Shaping a minibinder against thioredoxin

The surface around the active-site cysteines of thioredoxin poses a mixed chemical problem. Exposed tryptophan, methionine and proline side chains lie among charged residues and open backbone groups, so a partner has to cover nonpolar surface while making up for the water it strips from polar atoms.

Target sequence: MAIVKATDQSFSAETSEGVVLADFWAPWCGPCKMIAPVLEELDQEMGDKLKIVKIDVDENQETAGKYGVMSIPTLLVLKDGEVVETSVGFKPKEALQELVNKHL

Starting binder, 70 residues: GKERKYEFFRRNKLKDFPELKDAKDIDFEYERLSDGRKYLDVTYIDKDGNFVPFDIDLTRYFPDLLRELQ

Predicted starting complex, target first:
Amino acid sequence: MAIVKATDQSFSAETSEGVVLADFWAPWCGPCKMIAPVLEELDQEMGDKLKIVKIDVDENQETAGKYGVMSIPTLLVLKDGEVVETSVGFKPKEALQELVNKHL
Amino acid sequence: GKERKYEFFRRNKLKDFPELKDAKDIDFEYERLSDGRKYLDVTYIDKDGNFVPFDIDLTRYFPDLLRELQ
């Protein structure tokens, strides 16, 4: 499944069903750039079990505010639209996979 | 130095970042973007020994802390 770009207008719909990993990021954020290839690997390995959504907090401040995101990268695991995990900062693939697997 | 930065951050903002409550070796550097915005480049060691970096947008979320760091 391709990684989805979300906005303030689409985030709720894109994250409403199944297990979703939402990546809150910004272009100026170095650790956000470090995690991008990790997300690509995770997406390839997890297939249809996991949907990955990315949202730029500089352009989508309403959604960042709604979820209380004050630092980046912040990754939320959502299950059927509800936040079940929060992870702040760069994490290796294995840590993110473990976090997601709890909710599959 | 490093100890003073950690105590300043701990006193003022640690409660806003619960993942840092039990973290070790918290360090940060003040940075600025070309458009004038300011952020903290933060690192810590988690309980598994991982070096964890993240960024905090000071201009947007913590203007009072930004004044303390200037």
């Amino acid at each position: 499944m391709a990684i989805v770009k979300a906005t303030d207008q689409s985030f709720s719909a894109e994250t409403s069903e199944g297990v979703v990993l939402a990546d809150f990021w910004a272009p100026w954020c170095g650790p956000c750039k470090m995690i991008a290839p990790v997300l690509e690997e995770l997406d390839q390995e997890m297939g249809d079990k996991l949907k990955i959504v990315k949202i730029d907090v500089d352009e989508n401040q309403e959604t960042a505010g709604k979820y209380g995101v004050m630092s980046i990268p912040t990754l939320l695991v959502l299950k059927d639209g509800e936040v079940v995990e929060t992870s702040v900062g760069f994490k290796p693939k294995e840590a993110l996979q473990e976090l997601v697997n709890k909710h599959l | 130095g490093k100890e003073r930065k950690y105590e300043f951050f701990r006193r003022n903002k640690l409660k806003d970042f619960p993942e840092l409550k039990d973290a070790k070796d918290i360090d940060f550097e003040y940075e600025r973007l070309s458009d004038g915005r300011k952020y903290l480049d933060v690192t810590y060691i988690d309980k598994d020994g991982n070096f964890v970096p993240f960024d905090i947008d000071l201009t947007r979320y913590f203007p009072d802390l930004l004044r303390e760091l200037q």

Both structures and outcomes are computed, not measured, so read every effect on binding as a prediction.

At the start, the binder's third strand lies across the site, with backbone hydrogen bonds from its Pro53 to target Phe90 and from its Asp55 to target Ile72. Each step mutates the reference, meaning the best design so far, and is compared with it. Residues belong to the binder unless marked as the target's.

Problem: What does D55A do on the third strand?

Solution: It comes out level in the prediction and is not kept. Alanine loses aspartate's contact with target Pro31 but still meets target Trp28. The bond to target Ile72 survives because the backbone makes it.

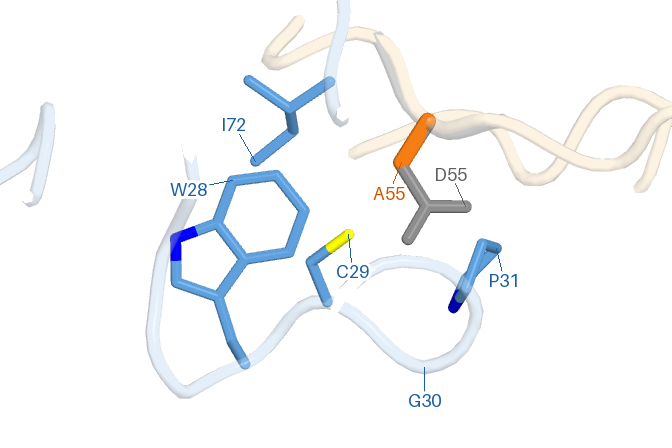
D55A beside target Trp28, Pro31 and Ile72, with the old side chain gray, the new one orange and target residues blue. Throughout, dashed lines are the polar contacts of just the one model drawn; the text counts only contacts that most of the models share.

Problem: How do L33V and I56S fare on the first and third strands?

Solution: They fall far behind in the prediction. Leu33 rests against target Trp28, and Ile56 grazes target Met70 and Ser71. The variant cannot be placed reliably, so lost nonpolar bulk is only a possible cause.

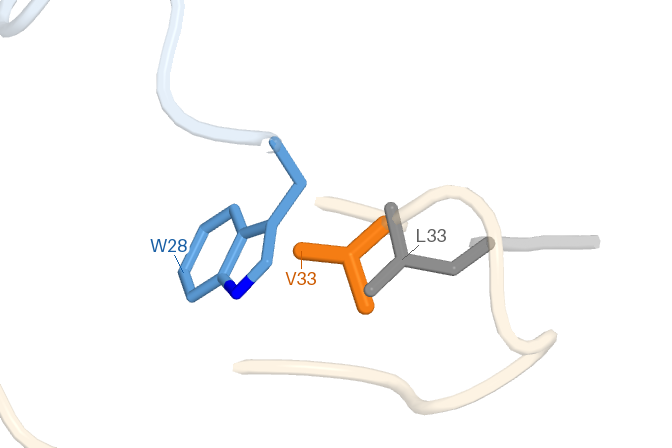
L33V overlaid on the reference pose, near target Trp28.

Problem: What if Y44L and F54L put leucines on the second and third strands?

Solution: The prediction puts this pair far behind, with no dependable binding position. Phe54 lies against target Ser71 and Val88, while Tyr44 only brushes target Val88 and Lys91. Losing either ring, or both, could be responsible.

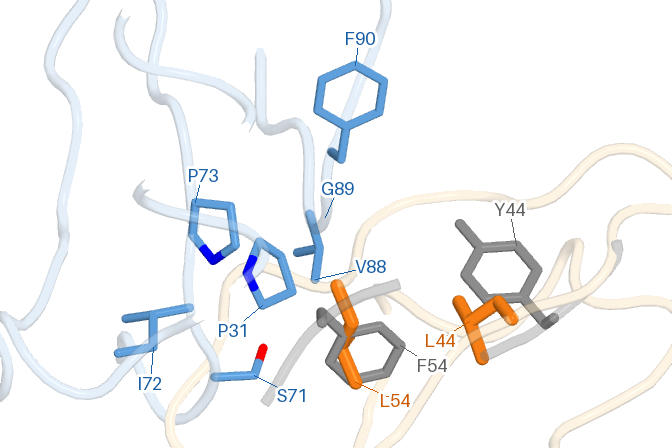
F54L and Y44L overlaid on the reference pose, near target Ser71, Val88 and Gly89.

Problem: What follows from P53S with the loop mutation Y61F?

Solution: The predicted result is a tie, and the reference stays. Ser53 keeps the backbone bond to target Phe90 but loses proline's packing there. Phe61 still meets target Met70, without tyrosine's hydrogen bond to the backbone of target Val69. Phe17 leaves target Ser71.

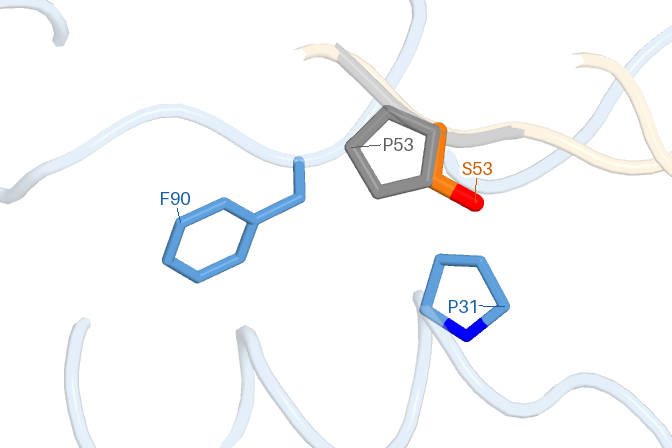
P53S with target Pro31 and Phe90.

Problem: How does Y61H fare alone?

Solution: It comes out ahead in the prediction and becomes the reference. Histidine stays against target Met70, although the bond to target Val69 goes, as does the Phe17 contact with target Ser71. These losses do not explain the gain.

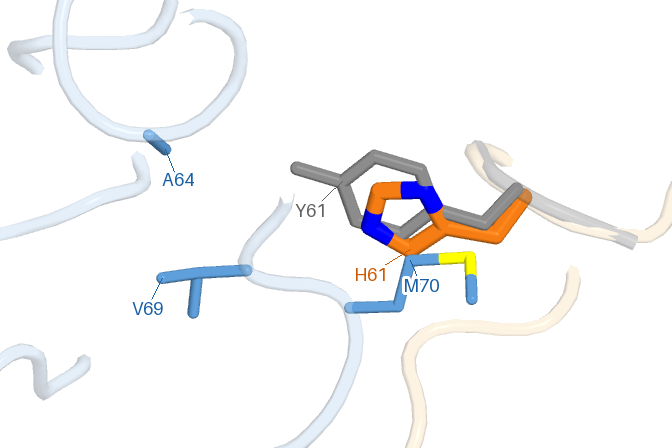
Y61H with target Val69 and Met70.

Problem: What happens when V52W and D55Y add rings to the third strand?

Solution: The variant lands far behind in the prediction. Val52 sits against target Gly89 and Lys91, and Asp55 against target Trp28 and Pro31. No trustworthy arrangement emerges after the change, perhaps because one or both rings crowd the strand.

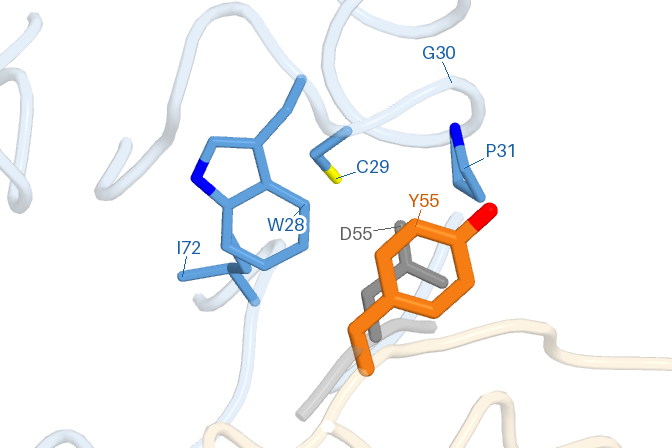
D55Y with target Trp28, Pro31 and Ile72.

Problem: What comes of E19F in a loop and I56V on the third strand?

Solution: Together they move ahead in the prediction, and both are kept. Phe19 replaces glutamate against target Val88, plausibly a better match for that nonpolar side chain. Val56 only skims target Met70 and Ser71, loosening isoleucine's contact with the serine. Neither mutation is tested alone.

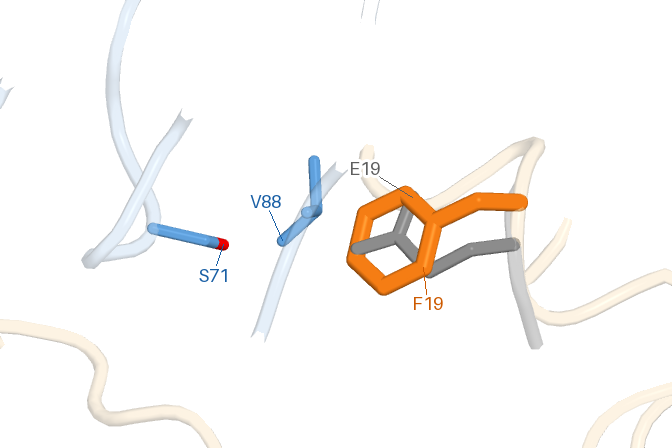
E19F with target Ser71 and Val88.

Problem: What does Y39N change on the second strand?

Solution: The prediction is about even, so Tyr39 stays. Tyrosine leans on target Trp28, whereas asparagine hardly reaches it. New contacts, Asn50 with target Pro92 and Val56 with target Ser71, may compensate.

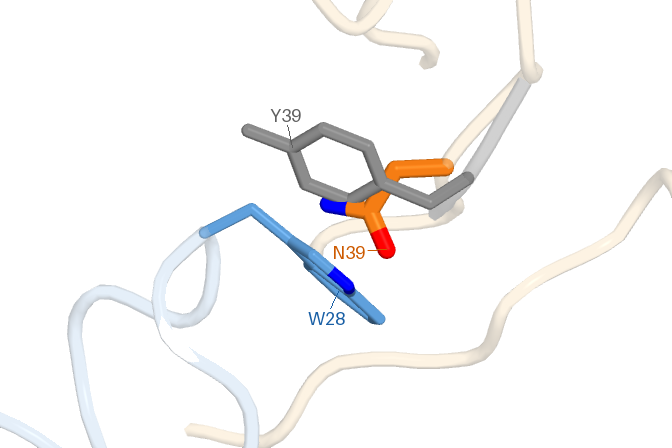
Y39N with target Trp28.

Problem: How do P53N and D55A fare together?

Solution: They come out level in the prediction and are set aside. Position 53 gives up packing against target Met34 and Phe90, and position 55 against target Cys29 and Pro31, while Val56 gains target Ser71. The backbone bonds persist, which may explain the tolerance.

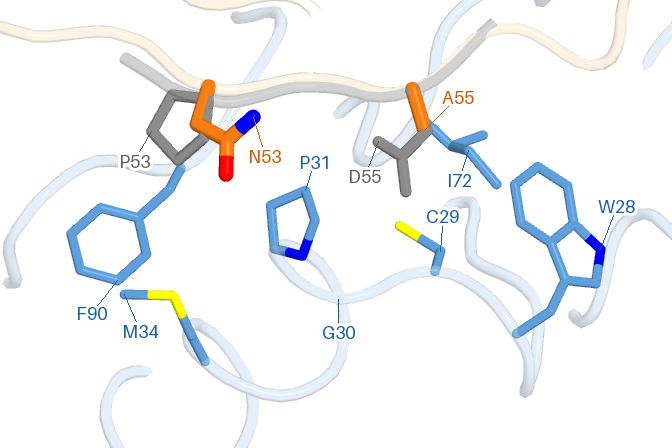
D55A and P53N with target Trp28, Pro31, Ile72 and Phe90.

Problem: What do K5L and D16Y do in the first helix?

Solution: This pair comes out far ahead in the prediction and is carried forward. Position 5 has no lasting target contact before or after. Tyr16 settles against target Met70, which aspartate only grazed. Phe17 and Val56 join it there, and Val56 also meets target Ser71. Better burial of the methionine is a plausible reason, though leucine may also favor the helix.

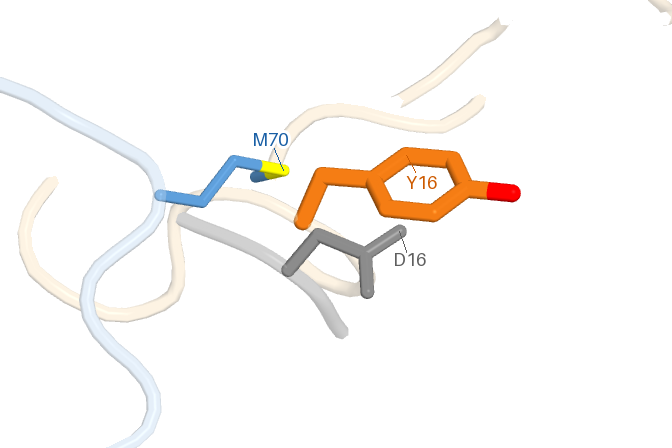
D16Y with target Met70.

Problem: What if H61Y now restores the loop's tyrosine?

Solution: The two designs tie in the prediction, and His61 remains. Tyrosine touches target Met70 and regains the bond to target Val69, but Tyr16 loses the methionine. Histidine's earlier advantage seems to depend on its surroundings.

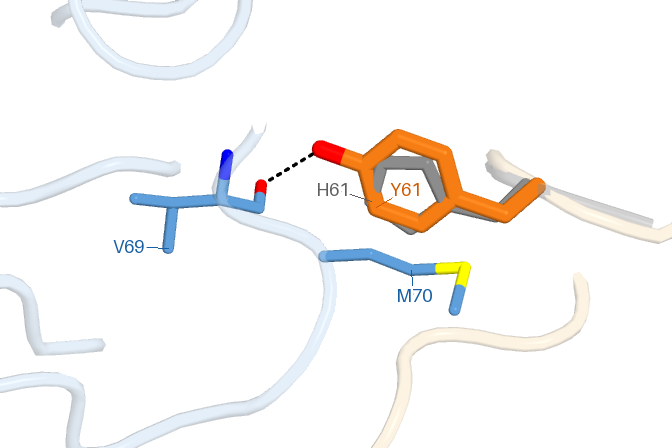
H61Y with target Val69 and Met70.

Problem: How does the third strand respond to D57P?

Solution: The design drops far behind in the prediction. Proline removes a negative charge near target Asp58, keeps target Trp28 and adds target Ile72, while His61 bonds to target Gln61. However, Val56 leaves target Met70 and Ser71, and the salt bridge from Asp46 to target Lys91 breaks. Proline's constrained backbone and missing amide hydrogen may distort the strand.

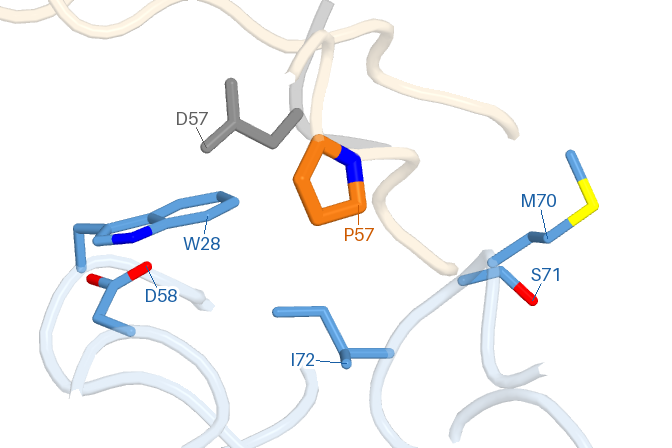
D57P with target Trp28, Asp58 and Ile72.

Problem: What results from combining P53S and H61Y?

Solution: The combination comes out behind in the prediction. Ser53 loses packing against target Phe90, while Tyr61 recovers the bond to target Val69. Tyr16 parts from target Met70, and Asp46 and Val52 from target Lys91. Since H61Y alone is level, serine probably carries the cost in this setting, although it is tolerated earlier alongside Y61F.

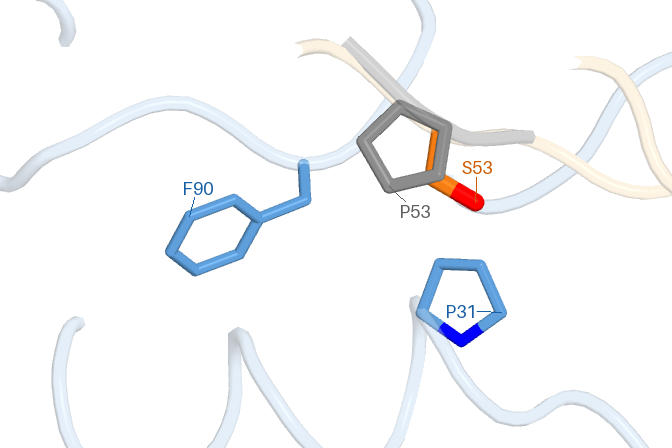
P53S beside target Pro31 and Phe90.

Problem: How does F54L fare with the loop mutation F62W?

Solution: In the prediction, the pair ends up behind. Leu54 keeps target Ser71 but loses target Val88. Trp62 takes phenylalanine's place on target Met70, while Tyr16, Phe17 and Val56 all lose that contact. The larger ring may displace them, but its effect is not isolated.

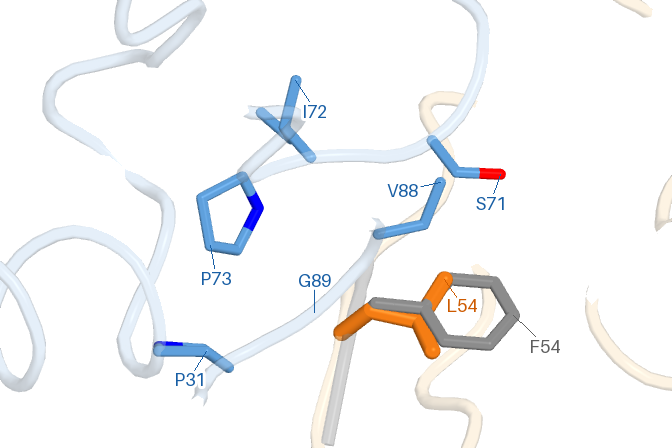
F54L with target Ser71 and Val88.

Problem: What about the neighboring mutations P53S and F54E?

Solution: They come out far behind in the prediction. Ser53 again sheds packing against target Phe90, and Tyr16 leaves target Met70. Glu54 retains target Ser71 and Val88 and adds target Gly89, while Arg60 bonds to the backbone of target Val57. Burying glutamate's charge may cost more than these contacts repay.

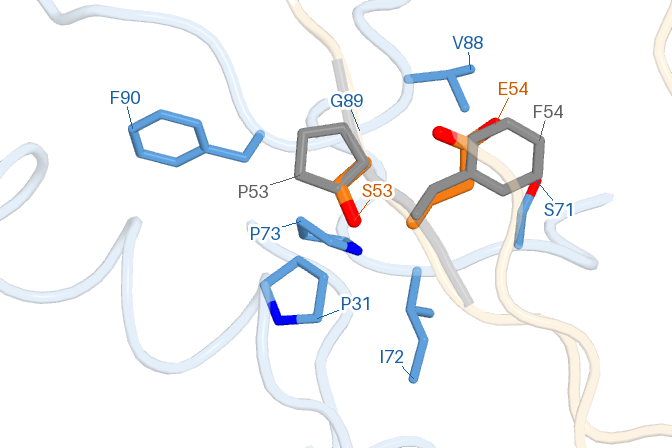
F54E and P53S with target Pro31, Ser71, Val88 and Phe90.

Problem: What do F17K in a loop and Y44V on the second strand bring?

Solution: The prediction leaves them far behind. Position 17 trades target Met70 for target Val88, and Val44 loses tyrosine's faint target contacts. Asp46 and Val52 release target Lys91, and Val56 releases target Met70. Poorer cover of the methionine or weaker support for the sheet could each contribute.

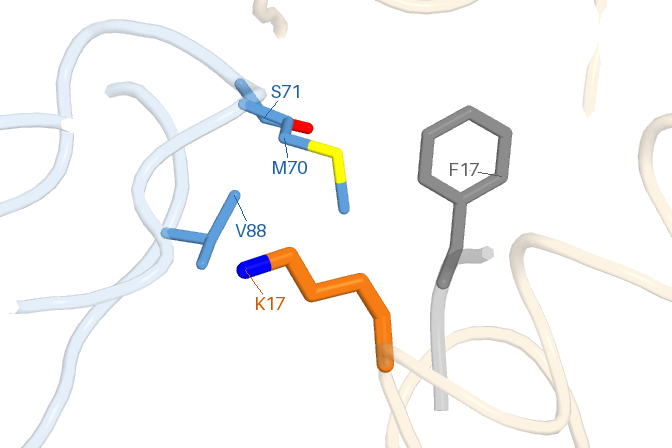
F17K with target Met70, Ser71 and Val88.

Problem: What happens when Y39A accompanies F54L?

Solution: This variant comes out ahead in the prediction, and both mutations stay. Ala39 scarcely reaches target Trp28, position 54 exchanges target Val88 for target Gly89 while keeping target Ser71, and Tyr16 leaves target Met70. The contacts do not clearly explain the gain. F54L also appears in two losing pairs, so its partners and background seem to matter.

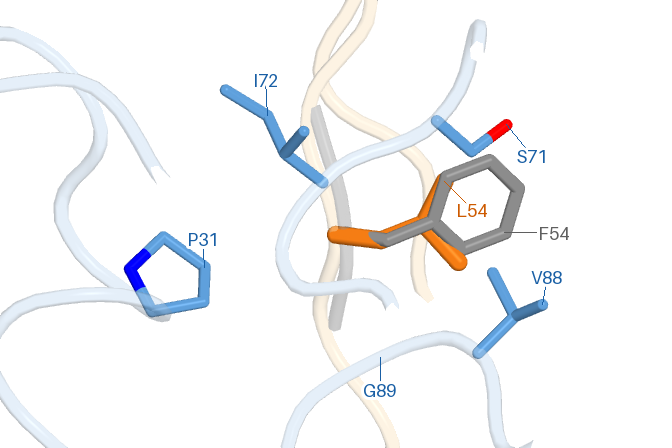
F54L with target Ser71, Val88 and Gly89.

The best design overall carries K5L, D16Y, E19F, Y39A, F54L, I56V and Y61H. It comes out far ahead of the start in the prediction, with a confidently modeled interface.

Final sequence: GKERLYEFFRRNKLKYFPFLKDAKDIDFEYERLSDGRKALDVTYIDKDGNFVPLDVDLTRHFPDLLRELQ

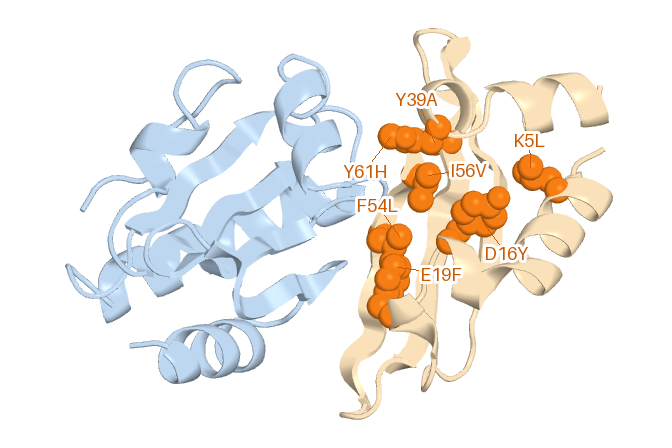
The final complex, with the target pale blue, the binder pale orange and side chains that differ from the start as orange spheres.

The predictions favor a binder built around a strand whose positions 53 and 55 form backbone bonds with target Phe90 and Ile72. Proline at 53 adds packing against target Pro31, Met34 and Phe90, while aspartate or alanine serves at 55. Nonpolar side chains suit the positions alongside: valine at 52 and 56, and phenylalanine or, in a suitable background, leucine at 54.

Around that strand, the favored design encloses target Met70 with Phe17, Val56, His61 and Phe62, covers target Val88 with Phe19, and sets Leu33 against target Trp28. A ring at 39 appears dispensable. Leu5 and Tyr16 bring the largest predicted gain as a pair, though neither keeps a firm target contact in the end. Salt bridges join Arg37 and Arg60 to target Asp58, and Asp46 to target Lys91.

The predictions disfavor proline at 57. Judging only from paired mutations, they also caution against charge at 17 or 54, bulkier rings at 52, 55 or 62, smaller side chains at 33 or 44, serine at 56 and, in some settings, serine at 53.